# Reading an Antibody Interface on HxsD, Residue by Residue

A tyrosine in the middle of a strand is the most distinctive feature of this site: aromatic and greasy on its face, yet able to hydrogen-bond through its hydroxyl. It belongs to HxsD, a His-Xaa-Ser system protein from Chitinophagaceae. The binder is an antibody Fv, a heavy and a light variable domain.

Target sequence: MDTDFEITLQYKGTELLLQAHYVSTGYSYKINVEINGRIISFEPDEERNFRALLNEEDLAARDSIDKKLVEAIALQLVELFR

Starting design: VH: QVQLVQSGAEVKKPGSSVKVSCKASGGSISKFQISWVRQAPGQGLEWMGWIILIYDITNYAQKFQGRVIITADESSNTAYMELNSLKSEDTAVYYCAKGLFNFGPPGDRDDDDDEDIWGQGTMVTVSS VL: DIVLTQTPLSLPVSLGDQASISCRSSQSHLPVRFKNNYHWYLQKPGQSPKLLIYKVSNRASGVPDRFSGSGSGTDFTLKISRVEAEDLGVYFCSQPLLFRIGTFGAGTKLELK

Predicted starting complex, target first:
């Protein structure tokens, strides 16, 4: 089974194709999604919602990462694993 | 070597329920994606749903949503599929199957043991 | 939902023939896609399906080299270079999906003329 997959997402009138990777963390997992050359990790909670794990607070503070895009990806992941 | 052994054939009346068991040996069921697939006589294969016990995730095909319950018990190394409100069109052989990928801690996975394994099948006959 | 369309549904052969079975994925409308997650199974009467080819082109353990798989995108092919009697049965293509419900083709019956 491939642990690499593509996520299709409608965002601001455009269809995005995002590369995603399943990663085991032991008794849980995360989904790594490539966004504009960066990897953003998404972790499930016990209710199967996803949250982004933003590494490096300086990236989150000064980076132009589109937080609404990150939220849309998280919601799409919820739909995949509902 | 992983094996899946299913419970025996059953004859059921319409409106009743059936629960088929699938016991694993040679590996821990908690690391498997155990799928349930059925085949009506002379027909193709139909995916019903699956469970990944280590993540406590189940998923059901839309056709069976609300009628099927898939569970697993780590202590007995056994998965179960319960199908409720049986109809004559539910007459089929029901298979459990382990997918190729084993889930679990990265240091505990063994890619050399990734095998696609099917149970022997359980015939369920629904007749009035 | 993905539909896998197999052609032909019935394939009469003589022993020693080449055989070719096609599987076409209907679609990419799902919010998730896997590129190499296509498998081929053989089911003989009274038996469980048995894996022949996984991830498009890899032979499962114990599968003779007369079986080969190929394809990309939405079109996948299983070939048998010289059909033997033990190869007769129903062939299914399959696309399992990580964390979603997978699908099977309708099957191709390989049978003697």

Residues are numbered sequentially along each chain shown, not by an antibody scheme. The prefixes H: and L: mark the binder's heavy and light chains; residues without a prefix belong to the target. Structures and outcomes alike were computed, not measured in the laboratory.

The tyrosine is Tyr22. In the starting model, H:Tyr55 hydrogen-bonded to it and packed against it, alongside H:Phe101, H:Phe103, L:Leu98 and L:Phe99. Nearby, the first light-chain loop ran along the strand holding Phe5 and Glu6, and toward the helix carrying Leu80 and Phe81.

## The Light-Chain Loops at the Strand and Helix

Round 1 combined three light-chain substitutions: L:Phe34 to Met, L:Asn36 to His and L:Phe99 to Glu. The variant ranked far worse than the starting design, which remained the running best. Before the change, L:Phe34 packed on Phe5, L:Asn36 made a backbone hydrogen bond to Asp2, and L:Phe99 lay against Tyr22, Tyr29 and Phe81. Afterward the model could not place the binder reliably. A negative charge among three aromatic residues may have been costly, but the three changes cannot be separated.

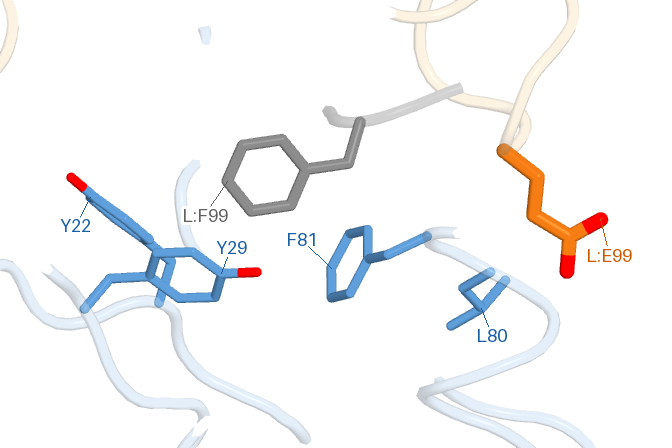
L:Phe99 to Glu near Tyr22, Tyr29, Leu80 and Phe81, with the old side chain in gray, the new one in orange and target residues in blue. Each close-up shows one of several predicted models, with close polar atoms joined by dashes; a bond that most other predictions lack is treated as absent in the text.

Round 2 changed L:Arg100 to Ile, in the third light-chain loop. Predicted binding was weaker, and the running best stood. The arginine had packed on Leu80; the isoleucine made only marginal contact there, perhaps because it is shorter. Elsewhere, H:Asp56 gained a salt bridge and a backbone hydrogen bond to Arg48, and L:Leu30 a backbone hydrogen bond to Thr8. Against that, L:Asn36 lost its bond to Asp2, L:Leu98 its packing on Phe5, and L:Phe99 its packing on Tyr29.

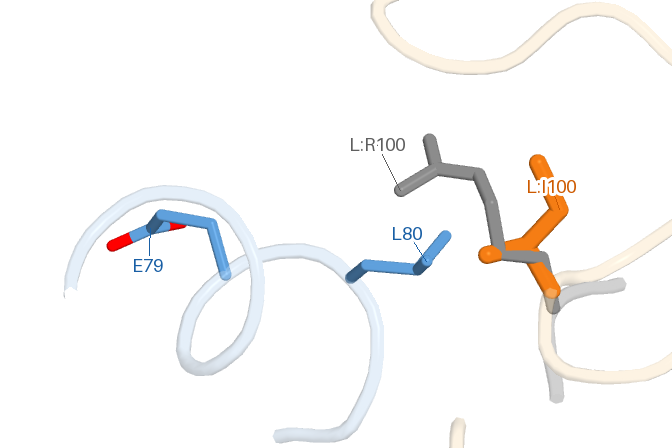
L:Arg100 to Ile beside Glu79 and Leu80.

Round 3 changed L:Phe34 to Trp, this time alone. It ranked far worse, leaving the running best in place. The phenylalanine sat in the first light-chain loop and packed on Phe5, whereas the tryptophan variant had no dependable modelled position. Both side chains are aromatic, so the larger size of tryptophan is a plausible reason.

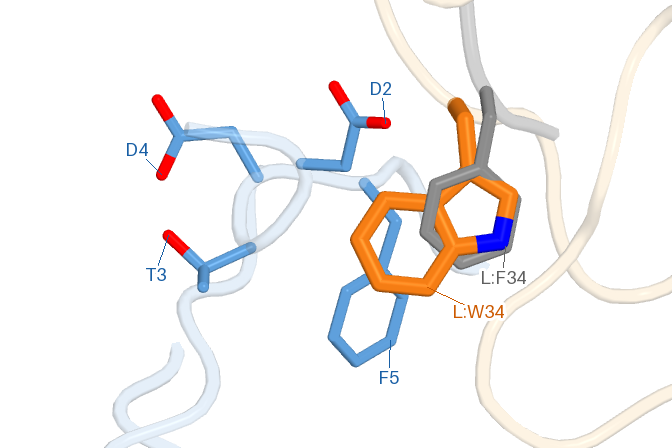
L:Phe34 to Trp near Asp2, Thr3, Asp4 and Phe5.

Round 4 joined H:Asp56 to Tyr, L:Phe34 to Arg and L:Lys55 to Asn. Predicted binding was far weaker, and nothing was carried forward. H:Asp56, in the second heavy-chain loop, had held no steady contact in the running best, while L:Phe34 packed on Phe5 and L:Lys55 on Met1. The variant's placement was again unreliable. Arginine is a charged, non-aromatic stand-in for phenylalanine beside Phe5, which may have hurt, but the blame cannot be assigned to one substitution.

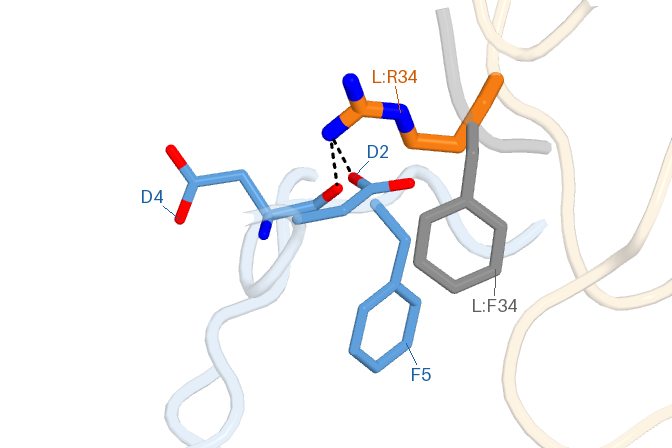
L:Phe34 to Arg near Asp2, Asp4 and Phe5.

## The Third Heavy-Chain Loop and the Helix Edge

Round 5 changed H:Pro105 to Ser, and the variant ranked about level with the running best, which was kept. The proline, in the third heavy-chain loop, had packed on Gly26. The serine made only slight contact with Ser24, while H:Tyr55 gained a hydrogen bond to Ser24. That new bond may have offset the lost packing.

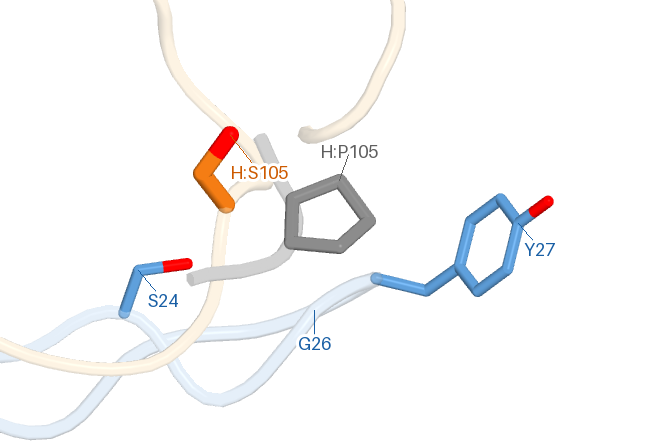
H:Pro105 to Ser near Ser24, Gly26 and Tyr27.

Round 6 changed L:Val32 to Ile, in the first light-chain loop. It ranked better and became the running best. Valine had packed on Phe5 and Leu80; isoleucine kept both and added Phe81, although L:Lys55 lost its packing on Met1. The likely benefit was one extra carbon of greasy surface at a hydrophobic spot.

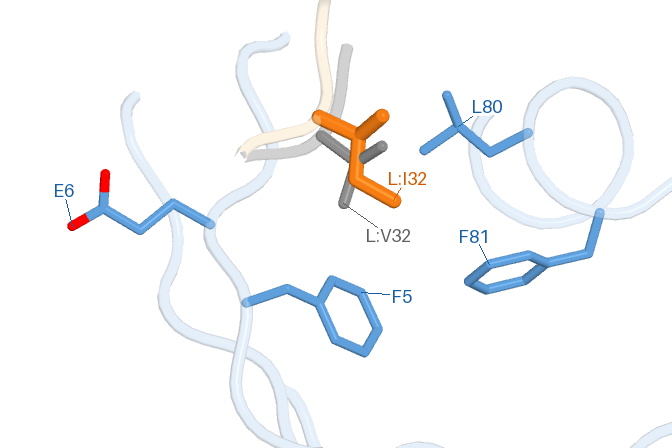
L:Val32 to Ile near Phe5, Glu6, Leu80 and Phe81.

Round 7 changed H:Gly104 to Arg, next to the proline of round 5. It ranked lower, so the design with L:Ile32 stayed ahead. The glycine's backbone hydrogen bond to Ser24 disappeared, as did the packing of H:Pro105 on Gly26. The arginine made only weak contact with Met1, Tyr22 and Ser24. There were gains: H:Tyr55 hydrogen-bonded to Ser24, H:Pro106 packed on Gly26, and L:Leu98 packed on Phe81. A bulky side chain probably suited this close-fitting glycine position poorly.

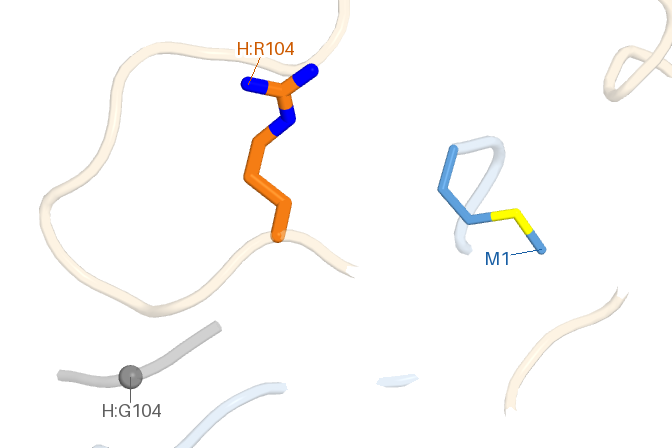
H:Gly104 to Arg near Met1.

## The Arg48 Side and the Outer Loops

Round 8 changed H:Ile57 to Lys, in the second heavy-chain loop. Predicted binding was stronger, and the lysine was carried forward. In the running best, the isoleucine had packed on Arg48. The lysine's side chain instead hydrogen-bonded to the backbone of Phe81, something isoleucine's hydrocarbon side chain cannot do. That new polar contact is the likeliest reason for the gain.

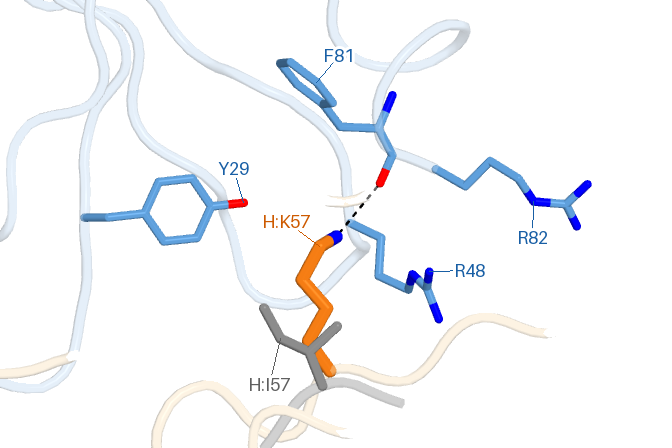
H:Ile57 to Lys near Tyr29, Arg48, Phe81 and Arg82.

Round 9 changed L:Phe99 to Ser as a single substitution. It ranked far worse, and the running best was unchanged. The phenylalanine had packed on Tyr22, Tyr29 and Phe81; with serine, the model offered no trustworthy arrangement. A small polar side chain probably could not replace that broad aromatic surface.

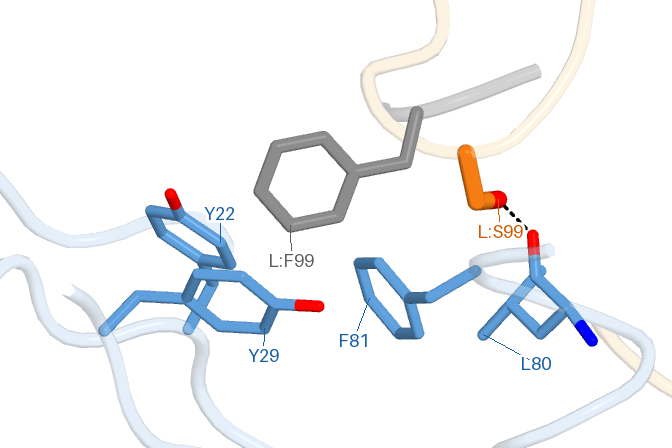
L:Phe99 to Ser near Tyr22, Tyr29, Leu80 and Phe81.

Round 10 changed H:Phe32 to Tyr, in the first heavy-chain loop. The ranking hardly moved, and the substitution was not adopted. Neither side chain held a steady contact with the target, which fits the flat result. H:Asp56 did gain a backbone hydrogen bond to Arg48, with no evident benefit.

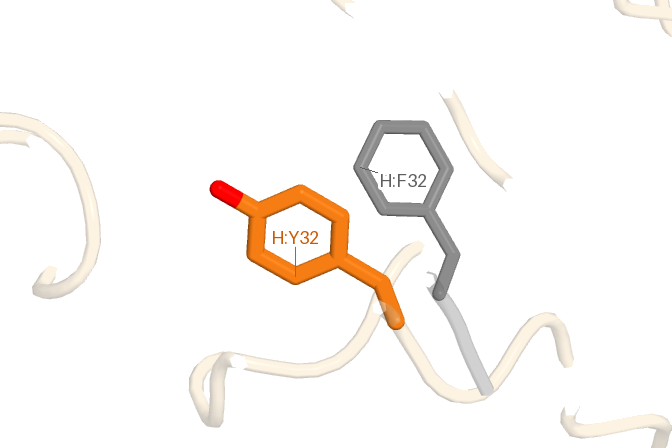
H:Phe32 to Tyr, with no target residue close enough to be drawn.

Round 11 changed L:Leu97 to Gln, in the third light-chain loop. It ranked about the same, so the running best was retained. Leucine and glutamine alike made only faint contact with Met1. At so marginal a position, the switch from greasy to polar apparently mattered little.

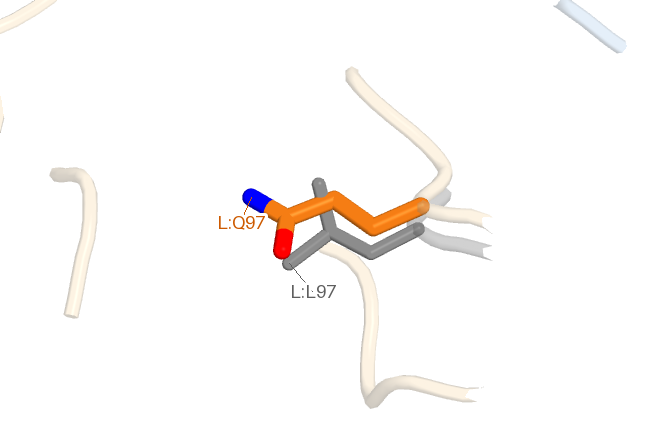
L:Leu97 to Gln, with no target residue close enough to be drawn.

Round 12 combined H:Phe32 to Tyr, L:Pro96 to Leu and L:Leu97 to Gln. The trio ranked higher, and all three joined the running best. H:Tyr32 still had no steady contact and L:Gln97 only a faint one with Met1, but L:Leu96 now packed on Met1, where the proline had made little contact. L:Asn36 gained packing on Asp2, while L:Asn37 lost its own there and L:Leu98 lost Phe5. Since the other two had each been neutral alone, L:Leu96 is the likelier contributor, but it was not tested by itself.

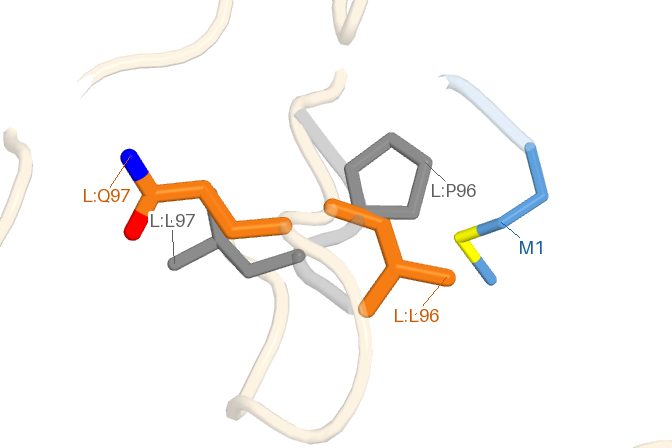
L:Pro96 to Leu and L:Leu97 to Gln near Met1.

## The Tyr22 Patch and Its Flanks

Round 13 changed H:Tyr55 to Pro, in the second heavy-chain loop. It ranked far worse, and the tyrosine was kept. H:Tyr55 had hydrogen-bonded to Tyr22 and packed on Tyr22, Tyr27, Ser28 and Tyr29; proline kept only the packing on Tyr29. H:Phe101 also lost Met1, and L:Phe34 and L:Lys35 lost contacts with Asp2. L:Pro31 gained a backbone hydrogen bond to Thr8, and L:Lys55 gained packing on Asp2. Proline has neither an aromatic ring nor a hydroxyl, which probably explains the damage.

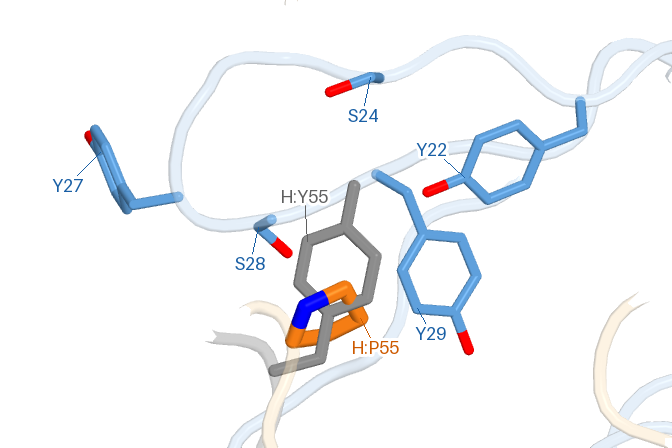
H:Tyr55 to Pro near Tyr22, Ser24, Tyr27, Ser28 and Tyr29.

Round 14 joined H:Phe101 to Tyr, L:Ile32 to Phe and L:Arg100 to His. Predicted binding was far weaker, and the running best held. H:Tyr101 kept its predecessor's packing on Met1, Thr3 and Tyr22. L:His100 kept the side-chain hydrogen bond to the backbone of Leu80 and the packing on Phe81, adding packing on Leu80. L:Leu98 also gained Phe81. L:Phe32, however, retained only Leu80, losing Phe5 and Phe81. Its greater bulk may have fitted poorly, but the contacts do not fully account for so large a drop, and no single change can be blamed.

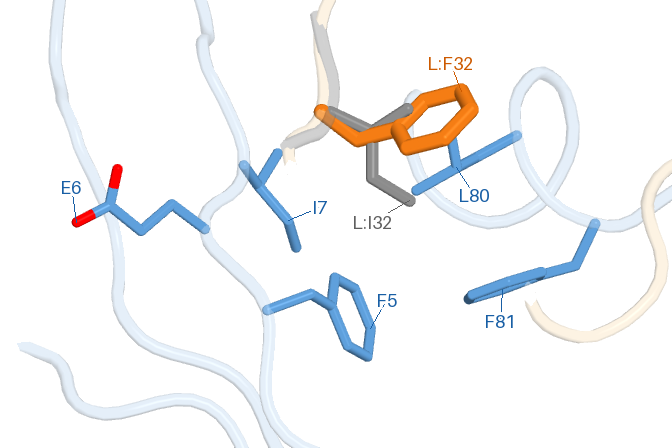
L:Ile32 to Phe near Phe5, Glu6, Ile7, Leu80 and Phe81.

Round 15 joined L:Arg33 to Ser, L:Phe34 to Ile and L:Phe99 to Leu. It ranked far worse, and none was carried forward. L:Arg33 had shared a backbone-to-backbone hydrogen bond with Glu6, L:Phe34 had packed on Asp2, Asp4 and Phe5, and L:Phe99 on Tyr22, Tyr29 and Phe81. No reliable placement emerged for the variant. Losing two aromatic rings at once is a plausible cause, though the individual effects remain unknown.

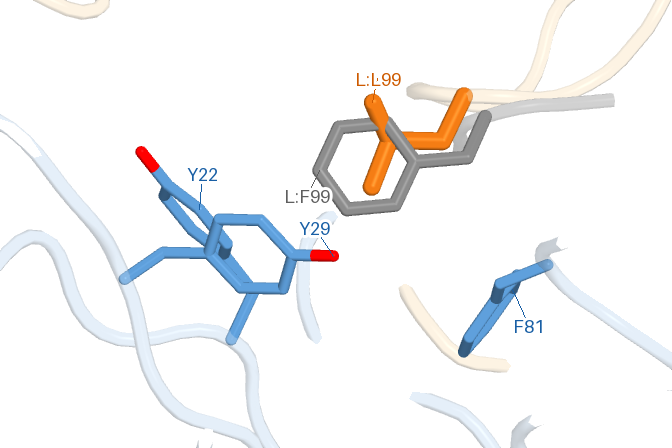
L:Phe99 to Leu near Tyr22, Tyr29 and Phe81.

Round 16 joined H:Tyr55 to Gly, H:Phe101 to Glu and L:Phe99 to Met. The result ranked far worse, and the running best survived. H:Gly55 only grazed Gly26 and Tyr27, H:Glu101 lost Tyr22, and L:Met99 lost Tyr29. The hydrogen bonds from H:Lys57 to Phe81 and H:Gly104 to Ser24 vanished, as did L:Ile32's packing on Phe81. New packing by H:Ile54 on Gly26, H:Lys57 on Tyr29 and H:Phe103 on Met1 did not compensate. The shared loss of aromatic surface around Tyr22 is the likeliest theme, not a verdict on any one change.

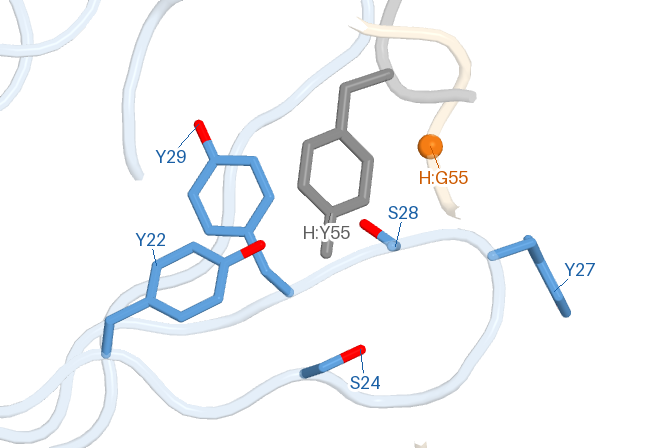
H:Tyr55 to Gly near Tyr22, Ser24, Tyr27, Ser28 and Tyr29.

Round 17 changed L:Pro31 to Leu, in the first light-chain loop. It ranked about level, and the proline stayed. Both residues shared a backbone-to-backbone hydrogen bond with Thr8. Because that contact does not involve the side chain, the exchange probably had little to disturb.

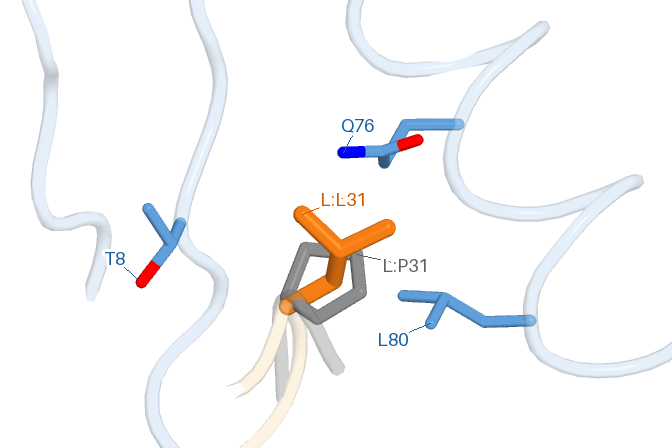
L:Pro31 to Leu near Thr8, Gln76 and Leu80.

The overall best was therefore the design from round 12, carrying H:Phe32 to Tyr, H:Ile57 to Lys, L:Val32 to Ile, L:Pro96 to Leu and L:Leu97 to Gln. It ranked far better than the starting design, though whether it truly binds is unknown.

Final design: VH: QVQLVQSGAEVKKPGSSVKVSCKASGGSISKYQISWVRQAPGQGLEWMGWIILIYDKTNYAQKFQGRVIITADESSNTAYMELNSLKSEDTAVYYCAKGLFNFGPPGDRDDDDDEDIWGQGTMVTVSS VL: DIVLTQTPLSLPVSLGDQASISCRSSQSHLPIRFKNNYHWYLQKPGQSPKLLIYKVSNRASGVPDRFSGSGSGTDFTLKISRVEAEDLGVYFCSQLQLFRIGTFGAGTKLELK

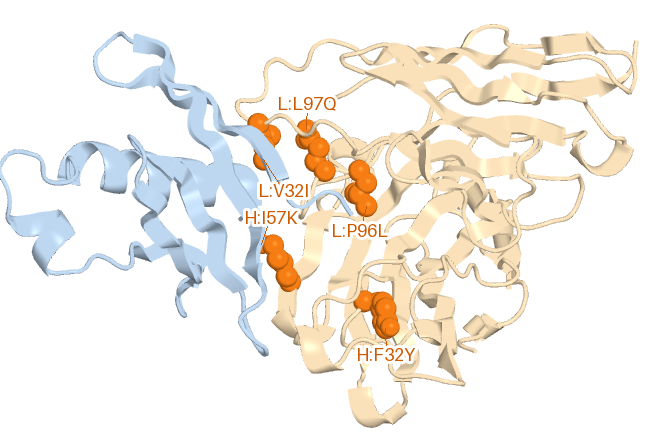
The whole final complex, with the target in pale blue, the binder in pale orange and the side chains that differ from the start as orange spheres.

## What This Target Wants from a Binder

The predictions favor an aromatic clasp around Tyr22, Tyr29 and Phe81. H:Tyr55 should stay a tyrosine, which packs and hydrogen-bonds; proline alone was far worse. L:Phe99 should stay phenylalanine: serine alone was far worse, and glutamate, leucine and methionine appeared only in combinations that also fell far behind. L:Phe34, beside Phe5, follows the same pattern. Tryptophan alone was far worse, while methionine, arginine and isoleucine failed in company.

Smaller gains came from matching chemistry to place. At L:32, isoleucine was favored over valine near Phe5, Leu80 and Phe81; phenylalanine remains doubtful, having been tried only with other changes. At H:57, lysine was favored for its reach to the backbone of Phe81. At L:100, arginine outranked isoleucine near the helix, with histidine unresolved. Leucine at L:96 is a promising partner for Met1, though not proven alone.

H:Gly104 is best left small, since arginine there ranked worse. H:105, L:31, L:97 and H:32 tolerated the single changes tried, so they offer freedom more than leverage. What the predictions most advise against is stripping aromatic surface from the center, or assuming that a larger ring will fit wherever a smaller one does.